The target is a phage associated protein from Neisseriaceae.

Target sequence: MAKQAIAIKHEIEDESTGAVAAYHVIEYVSIDYKYGSATATLNGYVSKKTYEAGRNPLCSHSVTVNALPEDGEVSRAWLYGKAVEQENGQSVFSGAELVEA

Starting antibody Fv, numbered sequentially along each chain: VH: DVQLQESGPSLVKPSQTLSLTCSVTGDSVSKKFWSWIRKFPGNRLEYMGYVYYAGFIFYNPSLKSRISITRDTSKNQYYLDLNSVTTEDTATYYCANFLLEYWGQGTLVTVSA VL: DIVLTQSPATLSVTPGNSVSLSCRASQSINNALHWYQQKSHESPRLLIKYANQLVSGIPSRFRGRGRGTRFRLSINSVETEDFGMYFCQQHYKRPRTFGGGTKLEIK

This is the structural model for those sequences.
């Protein structure tokens, strides 16, 4: 079974607190089937350990993908890849490392 | 710290396939997107494409079906294949990360009979 | 493809003077414009990302500005190590494209 993306590893300093979020998880997705787009909300946690312990996120960021997959469902794995692949500066996650499981 | 190193032949005959390897240290080929770029004589730069796993690949339309970018995650390497080369493919070839922040040293490939 | 037009092609300057390099995009690219320096026999070096964000380790005499279709790279008080080629590059729409470059040379 091929591994799939389950999070984004990327350090982002939260401006309001100065704390650094390093582990980002998609926890909300909205899909616009009429216009063919999806928006993922990624909650940022201090670490994978913090996330797994059920601690609160530090911040959240949204990524919008102006396409839907031709075959198959809009999955979180697909959205993580799209978030990292984004051009035009719309994603703070462009070029970041994917966490796979 | 991230380092990239191109390797491959410096001379390729017309109609053959140009094949290059990028070796990456200090970062993961399997978990990120990686790029190939070339610079022609006369200082013109061309972005050739990027690779990740299936479904997340981009090839510049100017290269159409001639280009293939692949990876070997067990070796932490990725590859450029450019088919049916002509003298117009003579250039310095660079590998780089997705955001073009870290570049290899470049390797000059001359296409000549 | 988005065409980036750099001007001038060559810029001659005496060290200590300031210069400004221009990059014009064939369509709006918002702020997705990056600046590179390339000296002879070296790989490109990223100076400025997203029009105006100075990369860590790049001297503060480099400054980027612009949005939309018109962008400039300024170098205050040019130093001898600044001579070489300068390229703009857009990351707004695939394929990513580069400008033709400006050669900064000693006057």
């Amino acid at each position: 079974m091929a591994k799939q993306a389950i999070a984004i590893k990327h350090e982002i300093e939260d401006e309001s607190t100065g704390a650094v979020a390093a582990y980002h998880v998609i926890e909300y997705v909205s899909i616009d089937y009429k216009y063919g787009s999806a928006t993922a909300t990624l909650n940022g946690y201090v670490s994978k350990k913090t996330y797994e312990a059920g601690r609160n996120p530090l911040c959240s960021h949204s990524v919008t993908v102006n396409a839907l997959p031709e075959d198959g469902e809009v999955s979180r794995a697909w959205l993580y890849g799209k978030a990292v692949e984004q051009e035009n500066g719309q994603s703070v996650f462009s070029g970041a490392e994917l966490v796979e499981a | 710290d991230v380092q990239l190193q191109e390797s491959g032949p410096s001379l390729v005959k017309p109609s053959q396939t140009l094949s290059l390897t990028c070796s990456v240290t200090g970062d993961s080929v399997s978990k990120k997107f990686w790029s190939w770029i070339r610079k022609f004589p006369g200082n013109r730069l061309e972005y050739m494409g990027y690779v990740y796993y299936a479904g997340f690949i981009f090839y510049n339309p100017s290269l159409k079906s001639r280009i293939s970018i692949t990876r070997d995650t067990s070796k932490n390497q990725y590859y450029l294949d450019l088919n049916s080369v002509t003298t117009e493919d003579t250039a310095t070839y660079y590998c780089a990360n997705f955001l073009l922040e870290y570049w290899g040293q470049g390797t000059l490939v001359t296409v000549s009979a | 493809d988005i065409v980036l037009t750099q001007s001038p092609a060559t810029l001659s300057v005496t060290p200590g003077n300031s210069v400004s390099l221009s990059c014009r995009a064939s369509q709006s690219i918002n702020n997705a414009l990056h600046w590179y320096q390339q000296k002879s026999h070296e790989s490109p070096r990223l100076l400025i990302k997203y029009a105006n964000q100075l990369v860590s380790g790049i001297p503060s005499r480099f400054r980027g500005r612009g949005r939309g279709t018109r962008f400039r790279l300024s170098i205050n008080s040019v130093e001898t190590e600044d001579f070489g080629m300068y390229f703009c590059q857009q990351h707004y729409k695939r394929p990513r494209t580069f400008g033709g470059g400006t050669k900064l040379e000693i006057k």

Every structure and binding effect here is a computer prediction rather than a measurement.

Heavy Y50F + Y53F + F98W, placed in the starting design, our first reference, shifts predicted binding very unfavorably, and no reliable pose emerges. In the reference, heavy Y50 hydrogen-bonds to target E85, and heavy F98 rests against target E85 and G95. Phenylalanine lacks the bonding hydroxyl and tryptophan adds bulk, so either could be responsible.

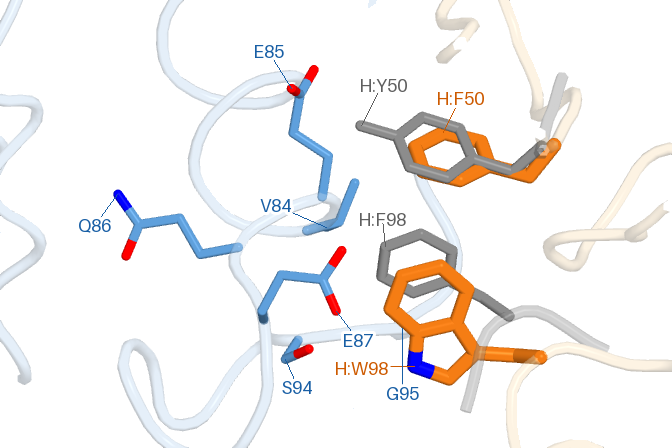
Heavy F98W and Y50F near target E85 and G95, with old side chains gray, new ones orange and target residues blue. The close-ups each come from a single predicted structure, whose polar contacts are dashed; a bond that most other predictions lack is treated as absent in the text.

Set against the reference, heavy F33A + Y50W + Y53L + light Y50D is far inferior in predicted binding. The model cannot place it convincingly. Alanine removes the ring that covers target V84 and E85, while heavy position 50 again loses its hydroxyl, though neither effect is isolated.

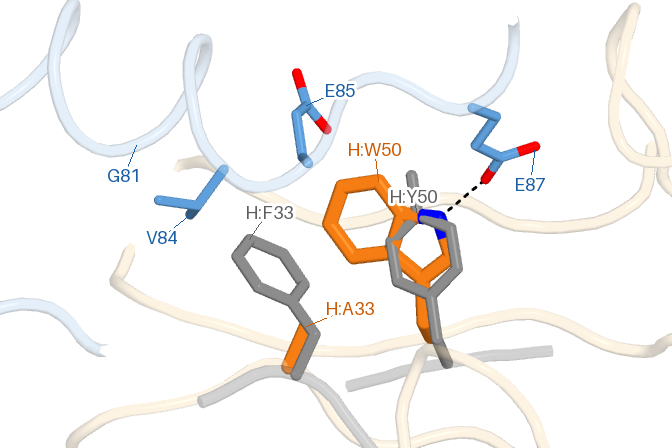
Heavy Y50W and F33A near target V84 and E85.

Heavy G55E + light H91S produces tighter predicted binding and becomes the reference. Light H91 hydrogen-bonded to target E87 and the N88 backbone; serine bonds to the E87 backbone instead. Heavy F98 and light Y50 and R96 also gain contact with that glutamate, suggesting that a smaller side chain lets the target loop settle closer. Heavy E55 only grazes target W78, but its share is unknown.

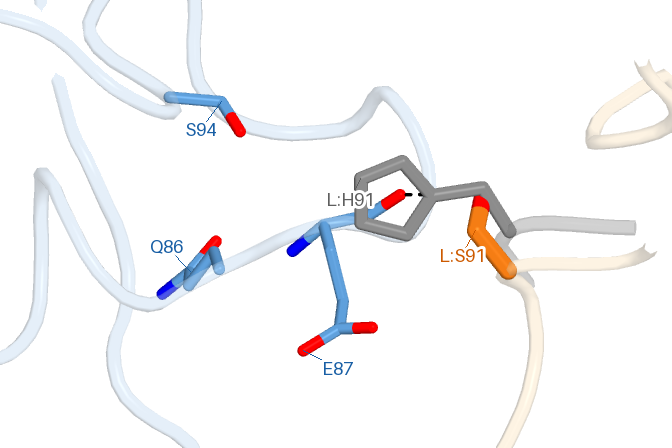
Light H91S near target Q86, E87 and S94.

Heavy Y52L + light K93Q + R96K is a keeper, predicted to bind better, and is the new reference. Heavy position 52 gives up its hydrogen bond to target E100 and most contact with L98, but heavy Y53 takes over both. Light K96 preserves the salt bridge to target E87, and light Q93 makes no lasting contact. With salt bridges lost elsewhere, the contacts do not readily explain the gain.

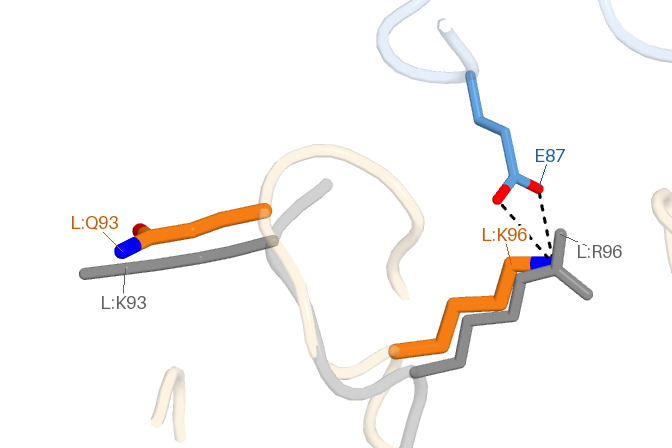
Light R96K and K93Q near target E87.

In the reference, heavy K32I + F98S + light Y50I + Y92F shifts predicted binding sharply for the worse, leaving no dependable pose. Heavy K32 lay against target E97, heavy F98 covered target E85, E87 and G95, and light Y50 bonded to the E87 backbone. Shrinking the central phenylalanine to serine may leave a cavity, although the other changes could also contribute.

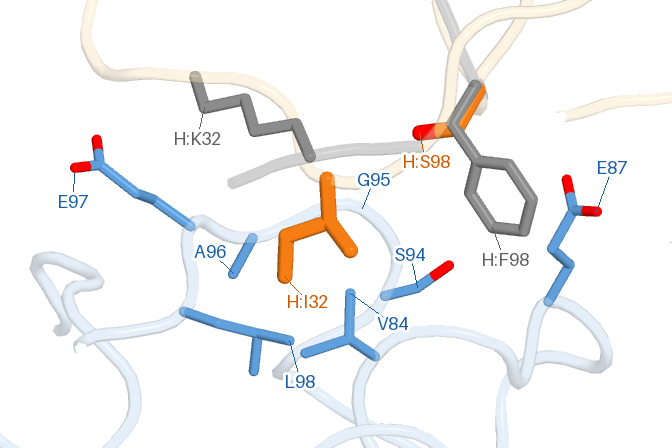
Heavy F98S and K32I, overlaid on the earlier pose, near target E87, G95 and E97.

The candidate heavy K31T + light R94I is indistinguishable from the reference in predicted binding and is not retained. Threonine keeps the backbone bond to target L98 and adds a hydrogen bond to E97, while isoleucine forfeits light R94's salt bridge to target E85. These effects may cancel, or both may matter little.

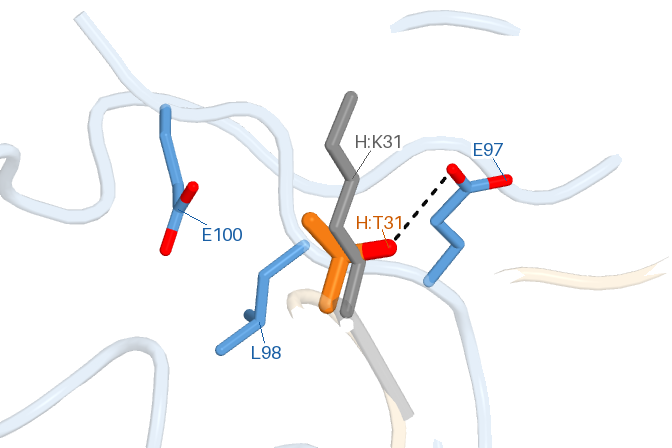
Heavy K31T near target E97, L98 and E100.

Heavy Y50V + L99D + light Y50F produces much looser predicted binding, without a trustworthy pose. Both tyrosines lose their ability to bond to the target, heavy Y50 at E85 and light Y50 at the E87 backbone. Aspartate also puts negative charge where leucine touched target E87, a plausible source of repulsion.

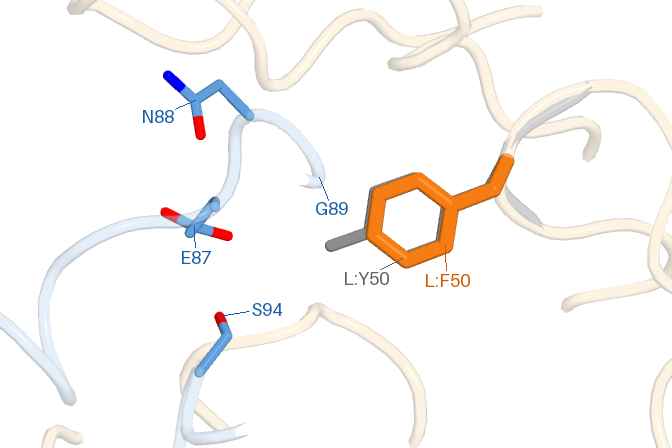
Light Y50F, overlaid on the earlier pose, near target E87, N88 and G89.

Heavy L99Q + light Y92G brings no predicted gain or loss, so the reference stands. Glutamine trades leucine's packing on target E87 and S94 for a hydrogen bond to the S94 backbone. Glycine removes only a faint contact with target N88. Heavy position 99 appears to accept a neutral polar side chain.

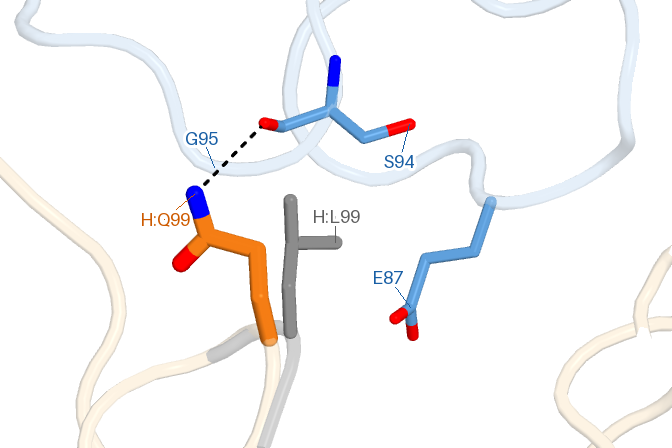
Heavy L99Q near target E87, S94 and G95.

Introducing heavy F33P + Y53G + L99N + light Q53T shifts predicted binding favorably, giving a new reference. Asparagine replaces leucine's packing with hydrogen bonds to target N88 and S94, so its short amide seems well suited to this polar loop. Proline keeps contact with target V84 and exchanges E85 for G95. Heavy G53 abandons target L98 and E100, although heavy L52 now packs against L98; light T53 stays clear of the target. Credit belongs to the whole set.

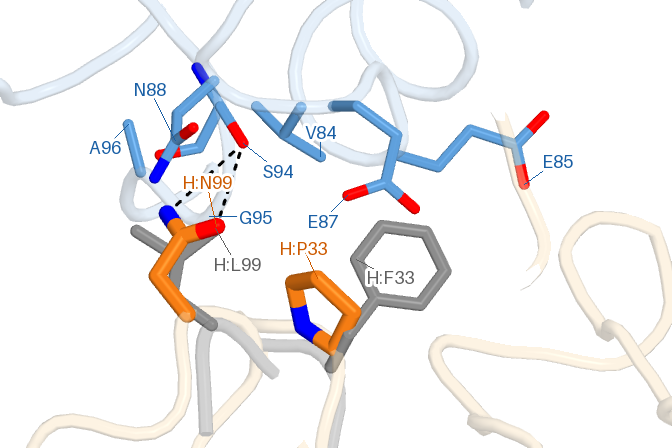
Heavy L99N and F33P near target V84, N88, S94 and G95.

Against this reference, heavy K31Q + Y50W + light Q93N is far inferior in predicted binding. Heavy Q31 holds the target L98 backbone but leaves E97, and light position 93 still just brushes target E87. Tryptophan packs against target E85 without tyrosine's hydrogen bond, while heavy P33 and F56 lose some packing. The bulkier ring may be unsettling its neighbors.

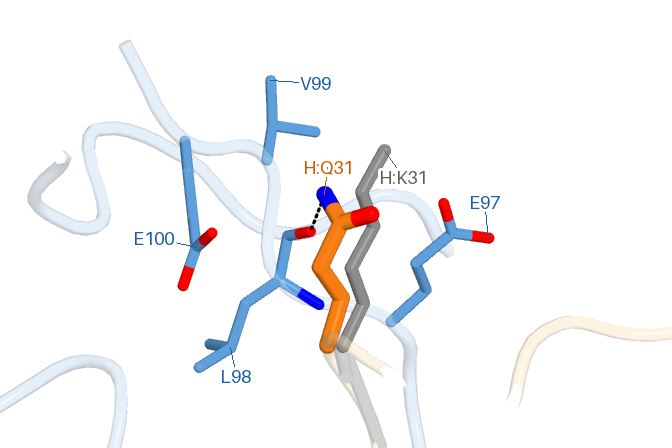
Heavy K31Q near target E97, L98 and E100.

Heavy L52Y + F98I + N99R + light H34Y produces far looser predicted binding, and its placement is uncertain. Isoleucine replaces the ring lying across target E85, Q86, S94 and G95. Heavy N99 and light H34, both bonded to target N88, become larger residues that may crowd the loop.

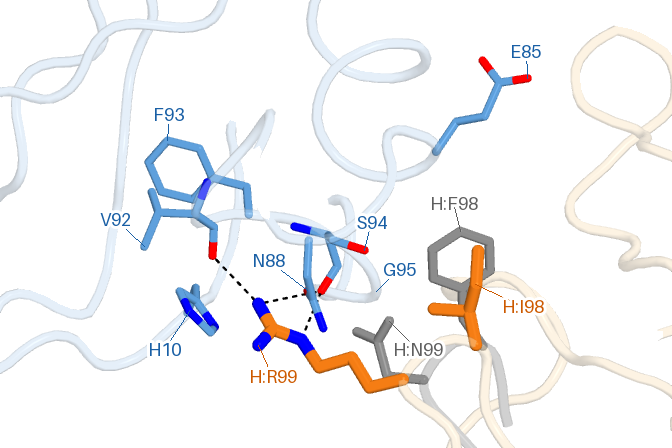
Heavy F98I and N99R near target E85, N88, S94 and G95.

Heavy I57R + F98L + light S91R is dropped, as it is predicted to bind worse. Leucine keeps target E85 and G95 and reaches E87, but loses Q86 and S94. Light R91 bonds to target S94 and the E87 backbone in place of serine's bonds to N88 and G89. Heavy R57 still only skims target E85. Neither arginine forms a salt bridge, so nearby acids alone seem a poor reason to add positive charge.

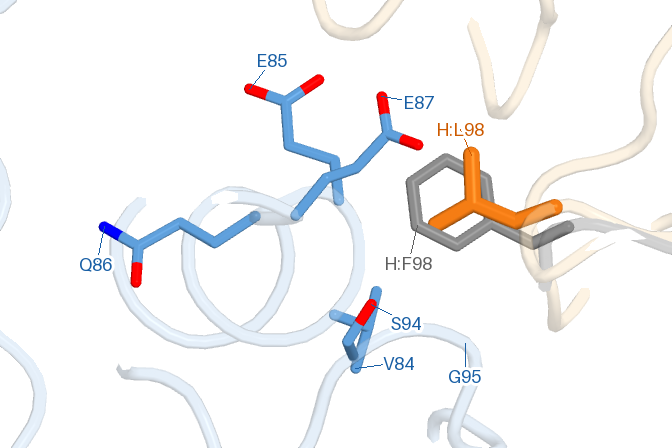
Heavy F98L near target E85, Q86, S94 and G95.

Light Y50F + V55E, placed in the reference, shifts predicted binding favorably and is carried forward. Phenylalanine packs against target N88 as tyrosine did, and light position 55 has no stable target contact before or after, so the contacts leave the gain unexplained. Light Y50F appeared earlier in a candidate predicted to be much weaker, but with different partners and in a reference where light Y50 still bonded to the target E87 backbone.

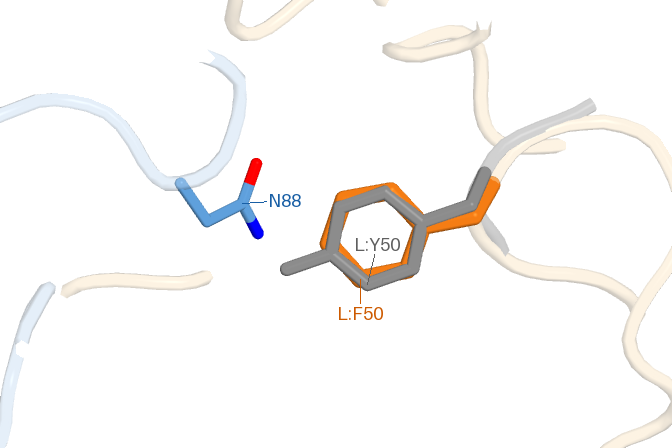
Light Y50F beside target N88.

Compared with the reference, heavy P33K + L52F + F98L + N99Y is markedly inferior in predicted binding, with no convincing pose. Larger residues replace the proline against target V84 and G95, the leucine against L98 and the asparagine bonded to N88 and S94. Crowding, together with loss of the heavy F98 ring, is a reasonable guess.

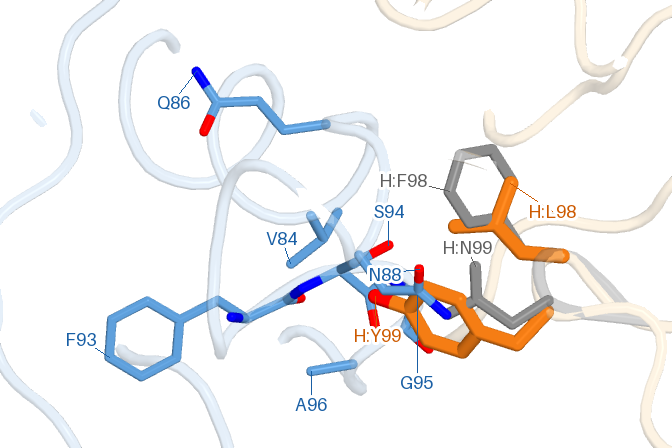
Heavy N99Y and F98L, overlaid on the earlier pose, near target N88, S94 and G95.

Heavy K32S + Y50K + F98H + light H34E produces looser predicted binding and is set aside. Heavy K50 gains a salt bridge to target E85, and heavy H98 adds hydrogen bonds to target S94 and the Q86 backbone. However, heavy S32 leaves target E97, and light E34 remains at the edge of target N88. The new polar bonds may not repay the cost of shedding water and losing hydrophobic surface.

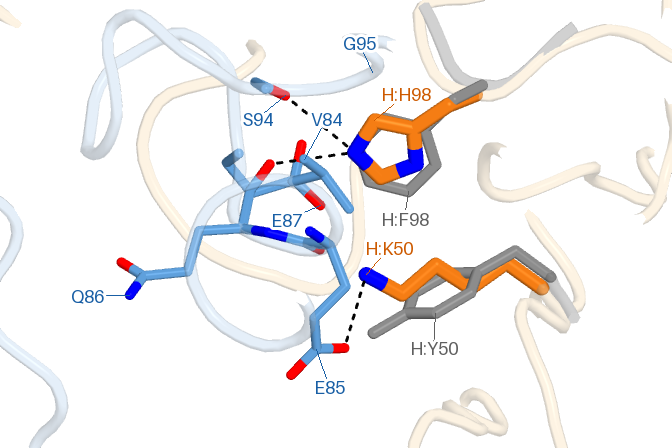
Heavy F98H and Y50K near target E85, Q86 and S94.

The best design is the reference reached with light Y50F + V55E. It also carries heavy F33P + Y52L + Y53G + G55E + L99N and light Q53T + H91S + K93Q + R96K. It has a confidently modelled interface and is predicted to bind far better than the start.

Final sequence: VH: DVQLQESGPSLVKPSQTLSLTCSVTGDSVSKKPWSWIRKFPGNRLEYMGYVLGAEFIFYNPSLKSRISITRDTSKNQYYLDLNSVTTEDTATYYCANFNLEYWGQGTLVTVSA VL: DIVLTQSPATLSVTPGNSVSLSCRASQSINNALHWYQQKSHESPRLLIKFANTLESGIPSRFRGRGRGTRFRLSINSVETEDFGMYFCQQSYQRPKTFGGGTKLEIK

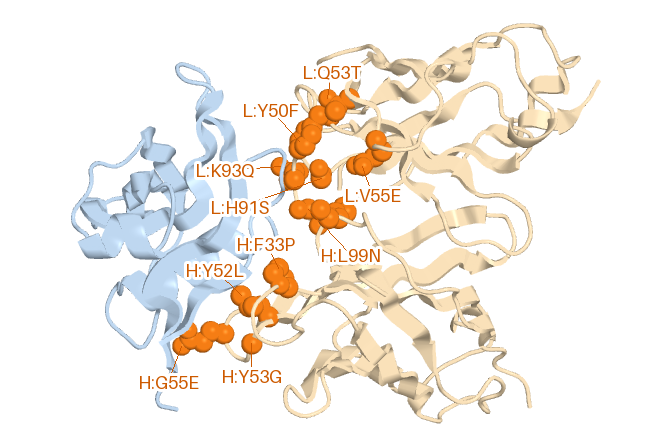
The final complex, with the target pale blue, the binder pale orange and side chains that differ from the start as orange spheres.

For this target, the predictions favor an aromatic center: heavy Y50 with its hydroxyl on target E85, heavy F98 across target E85, Q86, S94 and G95, and heavy F56 against the target helix at W78, G81 and K82. Every candidate altering heavy Y50 or F98 is predicted to fare worse, though always alongside other changes.

Around the target loop, the predictions favor small, neutral hydrogen-bonding residues, heavy N99 and light S91, with a ring at light position 50 against target N88 and a positive charge at light position 96 for target E87. Compact nonpolar residues suit heavy positions 33 and 52, facing target V84 and L98, while heavy K31 and K32 lie along target E97.

The predictions argue against replacing the central aromatics, putting charge or large rings at heavy position 99, or placing a long side chain at light position 91. They also caution that extra hydrogen bonds and salt bridges need not mean tighter predicted binding.